Client: My starting design is a 63-residue minibinder against oxidized purine nucleoside triphosphate hydrolase.

Target: MKKTTLCFLMKDDEILLAAKKRSLSGFDVAIGKWNGIGGKVDEGESIKSAAVRELNEEVGVAALEDNLEEVGNIKFHFKDKPEWAQHMHVFVVRNWEGKPVETEEMKPQWYRHNDIPFDLMWADDKHWLPLVLAGRKVEGEFNFNEDGSAFTDFNVREI

Starting design: VNEFFSEEEIDRTAKQLAELYKKAVKAGDKAKVDAVKRLANLFGVAVGDEELVARLIKKYVEQ

This is the structural model for those sequences.
Amino acid sequence: MKKTTLCFLMKDDEILLAAKKRSLSGFDVAIGKWNGIGGKVDEGESIKSAAVRELNEEVGVAALEDNLEEVGNIKFHFKDKPEWAQHMHVFVVRNWEGKPVETEEMKPQWYRHNDIPFDLMWADDKHWLPLVLAGRKVEGEFNFNEDGSAFTDFNVREI
Amino acid sequence: VNEFFSEEEIDRTAKQLAELYKKAVKAGDKAKVDAVKRLANLFGVAVGDEELVARLIKKYVEQ
């Protein structure tokens, strides 16, 4: 199962989201979608090391692994495609060095918790992110099918 | 690429996703366009090469 990271920088009542910028070379399916900061865990890399690396690469901040609080475990499953399965590790980060900066790939922006643009985020996020914003830890599973419909079912629970 | 996906499988899947995308766009089904985009995004992660998947989808969308 592929492992991925997703980090949310938080201060006061604000959360950092980033939008993927247009690529000249590809069909970028994520253009205009806001999300946390993250990516895949490389071979031989720890999950927290990957999260720290992605924060630096995408928005230019430096965090320590000890600054990362794991608040979510979200699994994505796909009908008849077990090799697509993914485990997303969600972190909240409240201490870092540097200021988030726009890069060639990502445009960061601070949002108040009440102003989060859920309509510009992936449709699964609204089912778990509000619990994390309320200080809860979550487990989630989302099951997708191959016909391009949204997820067929999901389960999110507080842990 | 990775041990679970051949180049042929990646190419075939990218073509299928492009066809689903074009069908959704032609139907004016905004929710299905977004759902196909999510599926394409998650496939790129599963392959471990989001740029490759994006280029292949673009190729088939533009045909």
């Amino acid at each position: 199962m592929k492992k991925t990271t997703l980090c949310f920088l938080m201060k006061d009542d604000e959360i950092l989201l980033a939008a993927k910028k247009r690529s000249l070379s590809g069909f970028d399916v994520a253009i205009g979608k806001w999300n946390g900061i993250g990516g895949k865990v490389d071979e031989g890399e720890s999950i927290k090391s990957a999260a720290v690396r992605e924060l630096n690469e995408e928005v230019g901040v430096a965090a320590l692994e000890d600054n990362l609080e794991e608040v979510g475990n979200i699994k994505f499953h796909f009908k008849d495609k077990p090799e697509w399965a993914q485990h997303m590790h969600v972190f909240v980060v409240r201490n870092w060095e540097g200021k988030p900066v726009e890069t060639e790939e990502m445009k960061p922006q601070w949002y108040r918790h009440n102003d989060i643009p859920f309509d510009l985020m992936w449709a699964d996020d609204k089912h778990w992110l509000p619990l994390v914003l309320a200080g809860r830890k979550v487990e989630g599973e989302f099951n997708f099918n191959e016909d391009g419909s949204a997820f067929t079912d999901f389960n999110v629970r507080e842990i | 690429v990775n041990e679970f996906f051949s180049e042929e499988e990646i190419d075939r899947t990218a073509k299928q996703l492009a066809e689903l995308y074009k069908k959704a766009v032609k139907a004016g089904d905004k929710a299905k366009v977004d759902a196909v985009k999510r599926l394409a995004n998650l496939f790129g992660v599963a392959v471990g090469d989001e740029e490759l998947v994006a280029r292949l989808i673009k190729k088939y969308v533009e045909q």

How does it sit?

Consultant: All structures and outcomes here are computed, not measured. The binder's second helix supplies most of the interface: Leu42 nestles among target Phe76, Phe78 and Phe144, while Arg38 lies against target Trp122 and Phe144 and forms a salt bridge with Asp124. The first helix reaches target Trp84, and the third covers target Phe27.

Client: Binder Lys32 grazes the target's Asp147 loop, Leu42 occupies the phenylalanine cluster, and Lys58 meets target Gly26 and Phe27. Would Lys32Gln + Leu42Tyr + Lys58Trp be a step backward?

Consultant: Yes, predicted binding worsens sharply, so the start remains the parent, the design each mutant builds on. No reliable pose emerges. Burying tyrosine's hydroxyl may be costly, but any of the swaps could be responsible.

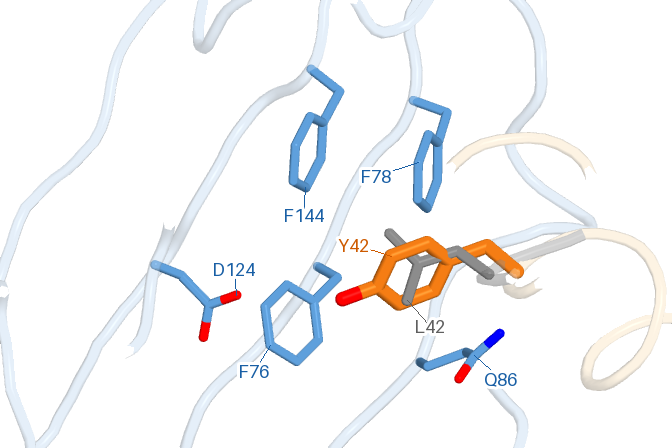
Leu42Tyr beside target Phe76, Phe78 and Phe144, with the old side chain gray, the new one orange and target residues blue. Dashes in these pictures mark polar contacts in a single prediction; the discussion ignores those that don't recur across predictions.

Client: Binder Arg38 pairs with target Asp124, Val45 touches target Gln86, and Ala46 meets target Lys2 and Trp84. Does Arg38Lys + Val45Ser + Ala46Trp strengthen, weaken or preserve binding?

Consultant: Weakens it greatly, by this estimate. The binder cannot be placed with confidence; perhaps tryptophan overfills alanine's space.

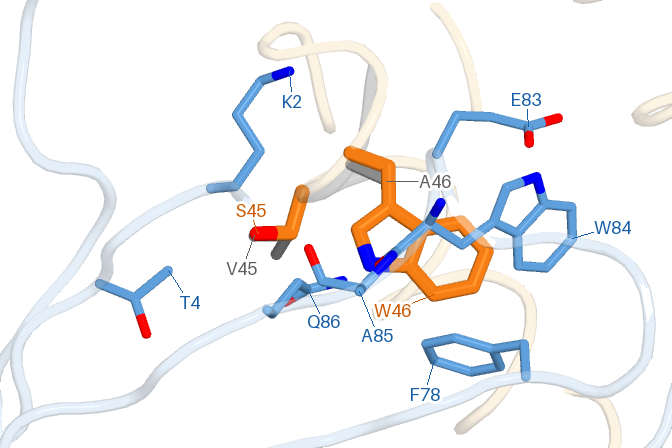
Ala46Trp + Val45Ser, overlaid on the parent's pose, near target Lys2, Trp84 and Gln86.

Client: Does Leu20His + Ala46Ile + Ile57Met make a weaker binder? The old residues touch target Asp147, Trp84 and Phe27, respectively.

Consultant: Yes, weaker in the prediction. Met57 keeps target Phe27, but His20 has no lasting contact. Ile46 reaches target Trp84 and Gln86 while losing the backbone hydrogen bond to Lys2, possibly because its bulk shifts the helix.

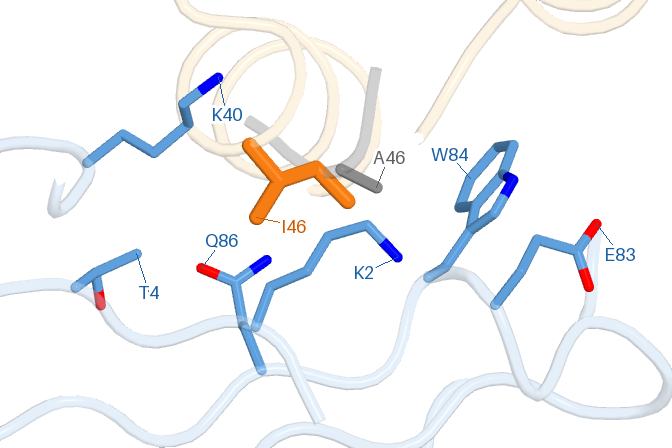
Ala46Ile near target Lys2, Trp84 and Gln86.

Client: Which way, if any, would Arg38Met + Ala46Leu + Lys58Val move binding? These positions meet target Asp124, Trp84 and Phe27.

Consultant: Downward, as modelled. Met38 packs among target Trp122, Phe144 and Phe151 without a salt bridge, Leu46 loses its backbone hydrogen bond, and Val58 keeps only target Phe27. The added packing may not repay those losses.

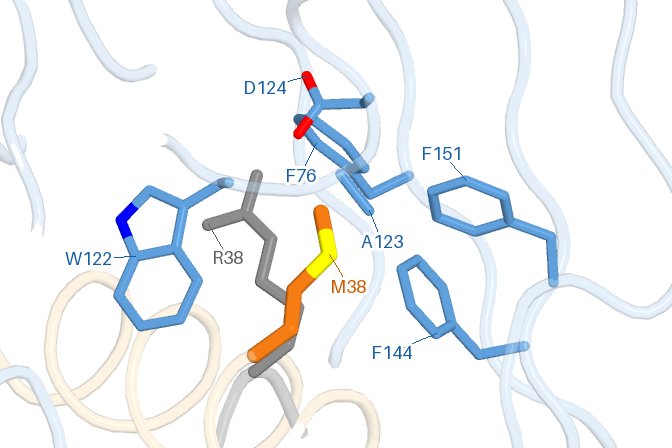
Arg38Met among target Trp122, Asp124, Phe144 and Phe151.

Client: Binder Glu9 sits near the like-charged target Glu83, and Leu20 rests on target Asp147. Would Glu9Arg + Leu20Ile be a setback?

Consultant: No, the prediction is more like standing still, and the parent stays. Arg9 forms a salt bridge with target Glu83, and Ile20 keeps leucine's contact. Competition from water may leave the new charge pair worth little.

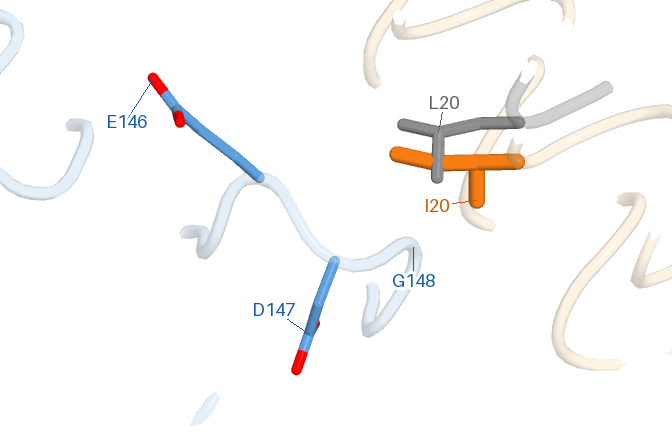
Leu20Ile beside target Glu146, Asp147 and Gly148.

Client: What is your estimate for Arg38Glu + Ala46Leu, which replaces the partners of target Asp124 and Trp84?

Consultant: Much weaker predicted binding, with no dependable pose. The earlier Leu46 mutant does find a pose, so I suspect repulsion between Glu38 and target Asp124.

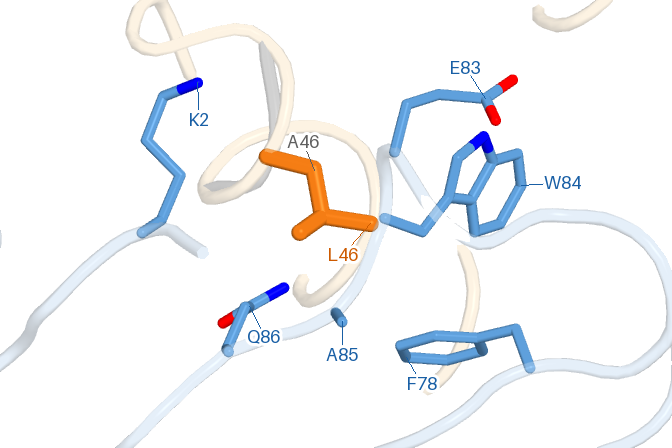
Ala46Leu, overlaid on the parent's pose, near target Lys2, Trp84 and Gln86.

Client: Binder Asn2 only brushes target Lys2, and Leu20 leans on target Asp147. Does Asn2Asp + Leu20Gln make a weaker binder?

Consultant: No, a stronger one by prediction, and it becomes the parent. Asp2 forms a salt bridge with target Lys2, while Gln20 hydrogen-bonds to the backbone of target Asp147 and Gly148, which leucine's side chain cannot do. Either swap could explain the gain.

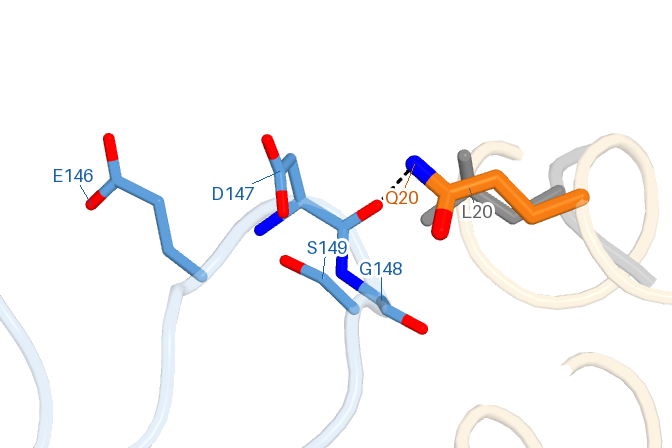
Leu20Gln beside target Asp147 and Gly148.

Client: Binder Phe4 skims target Glu83, Ala35 touches target Ser149 and Ala150, and Leu42 sits in the cluster. Where would Phe4Asn + Ala35Ser + Leu42Phe move binding?

Consultant: Upward, as computed, making this the parent. Asn4 has no stable contact, Ser35 hydrogen-bonds to the backbone of target Gly148 and Ala150, and Phe42 keeps leucine's partners. Binder Lys32 also gains a bond to target Asp147's backbone. Both hydrogen bonding and aromatic packing may contribute.

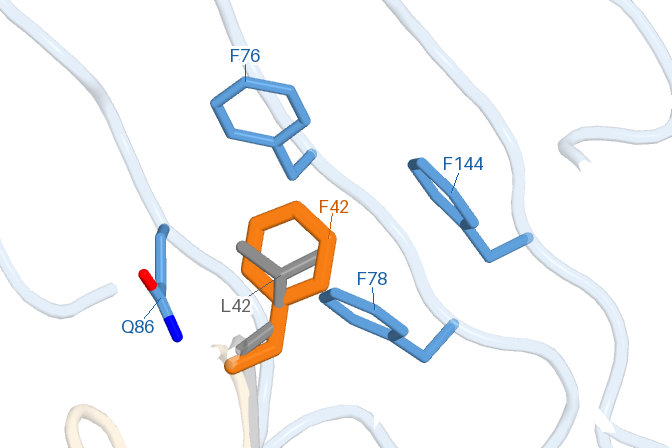
Leu42Phe among target Phe76, Phe78 and Phe144.

Client: Binder Phe5 lies on target Glu83 and Trp84, Phe42 fills the cluster, and Lys58 now also bonds to target Leu24's backbone. Would Phe5Leu + Phe42Leu + Lys58Glu be a step backward?

Consultant: Yes, predicted binding falls steeply. The packing partners remain, but Glu58 loses that hydrogen bond and binder Asp2 loses its salt bridge. The smaller leucines may also fill their sites less well.

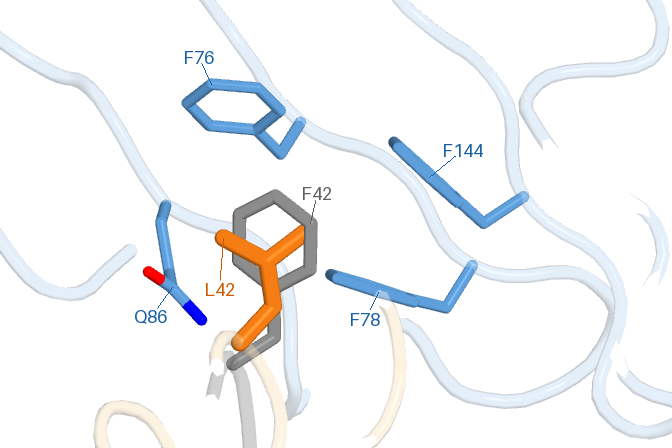
Phe42Leu among target Phe76, Phe78 and Phe144.

Client: Binder Lys37, Arg38 and Asn41 all touch target Trp122. Does Lys37Ile + Arg38His + Asn41Asp strengthen, weaken or preserve binding?

Consultant: Roughly preserves it, by this estimate, so the parent stays. Ile37 contacts target Val29, Ala30 and Trp122, and Asp41 disengages. His38 keeps target Trp122 and Phe144 without the salt bridge, suggesting that the bridge is dispensable in this combination.

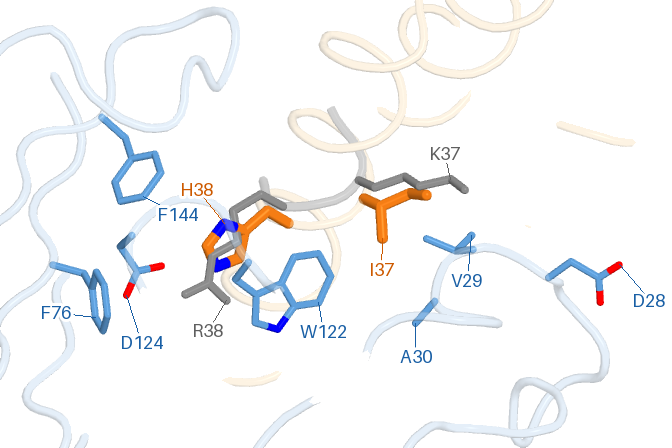
Arg38His + Lys37Ile near target Val29, Trp122 and Asp124.

Client: Binder Gln16 has no regular partner, Lys32 meets target Asp147 and Gly148, and Lys37 meets target Val29 and Trp122. Does Gln16Glu + Lys32Arg + Lys37Met weaken the binder?

Consultant: No, predicted binding is about unchanged, and the parent stands. Glu16 stays free, Arg32 keeps the backbone bond, and Met37 adds target Phe27. Binder Ala54 loses its backbone bond to that phenylalanine, perhaps offsetting the gain.

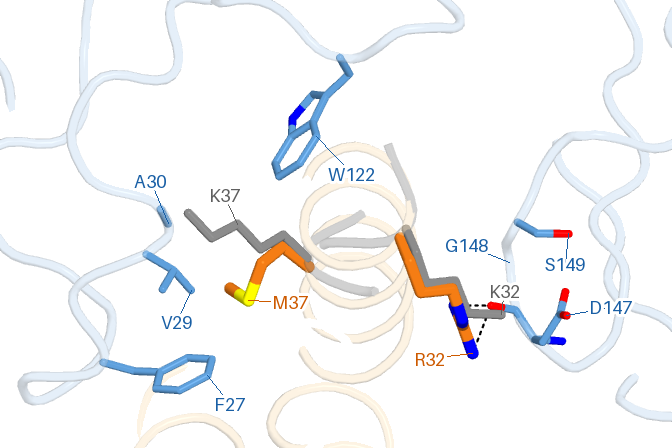
Lys37Met + Lys32Arg near target Phe27, Val29, Trp122 and Asp147.

Client: Take the same lysines, plus binder Gly44, which has no lasting contact. Which way would Lys32Arg + Lys37Met + Gly44Gln move binding?

Consultant: Upward in the prediction, and this becomes the parent. Arg32 holds target Asp147 and Gly148, Met37 spans target Phe27, Val29 and Trp122, and Gln44 reaches target Val29. Comparison with the previous mutant points to Gln44, although that one also carries Gln16Glu.

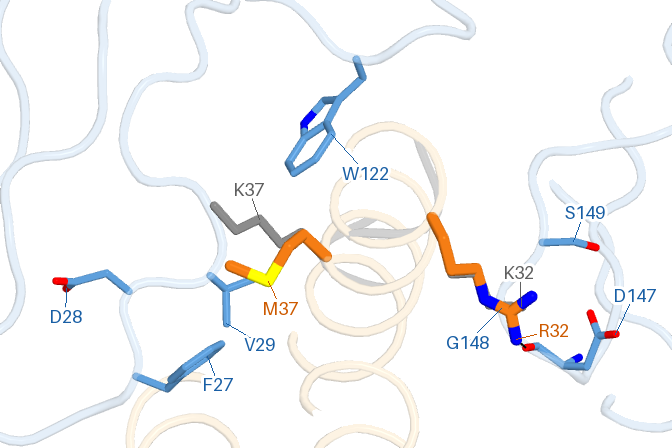
Lys37Met + Lys32Arg near target Phe27, Val29, Trp122 and Gly148.

Client: Binder Thr13 touches target Trp84, and Gln44 touches target Val29. Would Thr13Val + Gln44Glu set us back?

Consultant: Yes, modelled binding worsens. Val13 keeps its partner, but Glu44 lets go, and binder Ala54 loses target Gly26 and Phe27. A carboxylate probably suits the valine surface less well than a neutral amide.

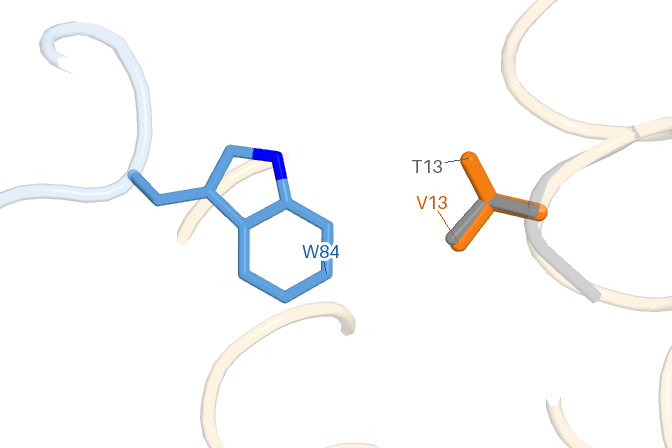
Thr13Val beside target Trp84.

Client: What do you estimate for Ser6Thr + Lys23Glu + Asn41Gln? Of these, only Asn41 has a consistent partner, target Trp122.

Consultant: Binding is preserved, by this estimate, and the parent stays. Gln41 keeps that contact while Thr6 and Glu23 remain off the interface, which probably explains the indifference.

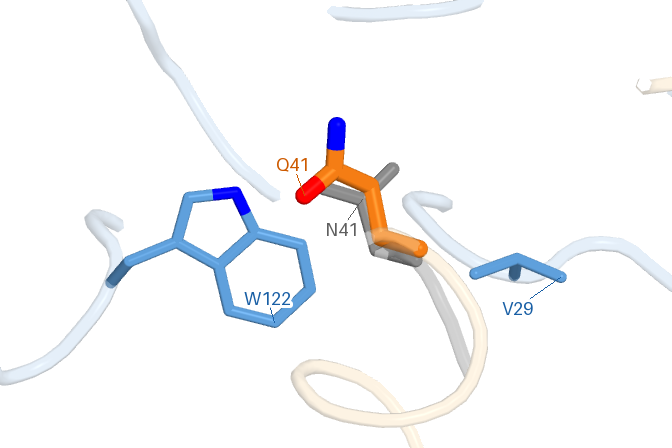
Asn41Gln near target Val29 and Trp122.

Client: Binder Thr13 rests on target Trp84, and Arg38 on target Trp122, Phe144 and Asp124. Does Thr13Leu + Arg38Lys make a weaker binder?

Consultant: Yes, far weaker as computed. Lys38 retains arginine's partners, salt bridge included, but Leu13 hardly reaches target Trp84. Binder Arg32 and Ser35 lose their bonds to target Asp147 and Ala150, while other contacts form. The binder may shift, though the contacts do not readily explain so large a drop.

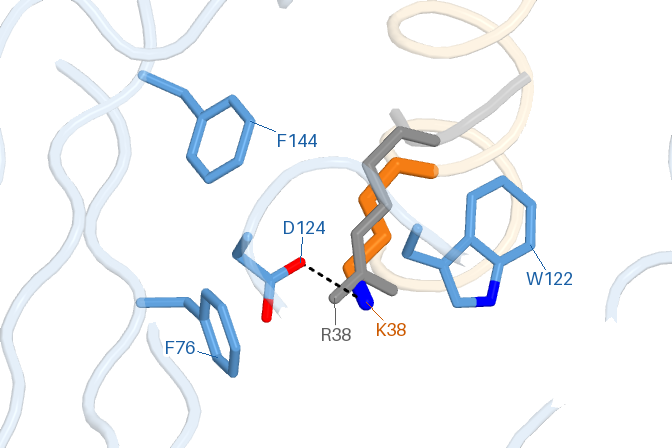
Arg38Lys near target Trp122, Asp124 and Phe144.

Client: Where would Phe42Ile + Gln44Gly + Val45Gln move binding? The old residues meet the target's phenylalanine cluster, Val29 and Gln86, respectively.

Consultant: Far downward, by prediction, leaving no trustworthy pose. Branched isoleucine may fit the cluster poorly, and glycine has no side chain to offer target Val29, but the effects cannot be separated.

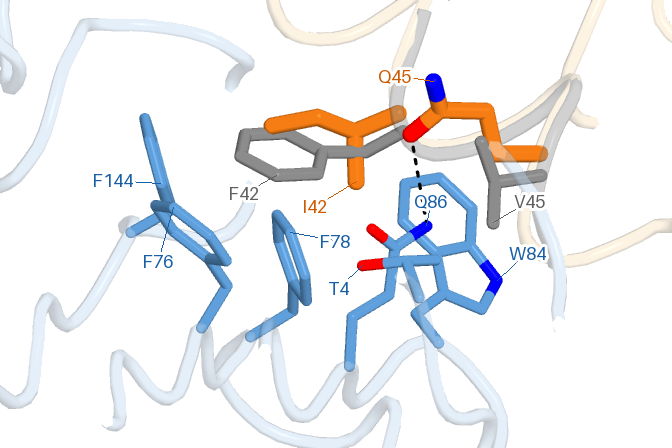
Phe42Ile + Val45Gln near target Phe76, Phe78, Gln86 and Phe144.

Client: Which design is best overall?

Consultant: The one carrying Asn2Asp + Phe4Asn + Leu20Gln + Lys32Arg + Ala35Ser + Lys37Met + Leu42Phe + Gly44Gln. Its predicted binding is far better than the start's, with a confidently modelled interface.

Final design: VDENFSEEEIDRTAKQLAEQYKKAVKAGDKARVDSVMRLANFFQVAVGDEELVARLIKKYVEQ

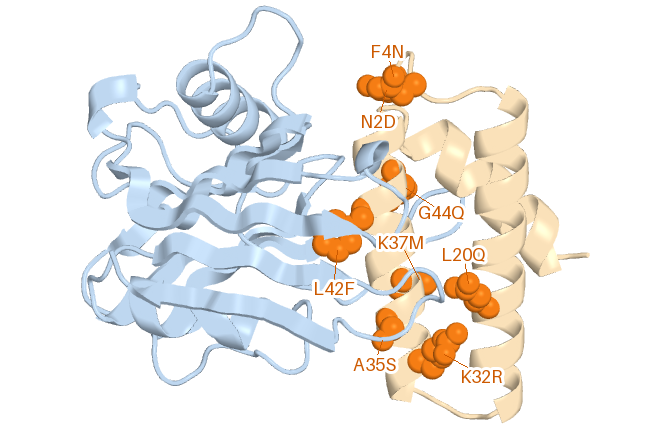
The final complex, with the target pale blue, the binder pale orange and side chains that differ from the start as orange spheres.

Client: What does this target want from a binder?

Consultant: The predictions favor a hydrophobic center on the second helix: phenylalanine at binder position 42 for target Phe76, Phe78 and Phe144, and methionine at 37 for target Phe27, Val29 and Trp122. Arginine at 38 supplies both packing and charge pairing, though histidine is tolerated in one combination. On the flanks, binder Phe5, Thr13, Phe43 and Ala46 cover target Trp84, while binder Tyr21 and the third helix surround target Phe27.

Around that center they favor polar side chains: aspartate at 2 for target Lys2, neutral glutamine at 44 for target Val29, and hydrogen-bond donors at 32 and 35 for the target backbone from Asp147 to Ala150. Binder Gln20 arrives with a gain too, but is not among the final contacts.

They argue against bulk at binder position 46, negative charge at 38, 44 or 58, lysine at 38, and tyrosine or isoleucine at 42. Every mutant combines swaps, so each of these preferences remains an inference.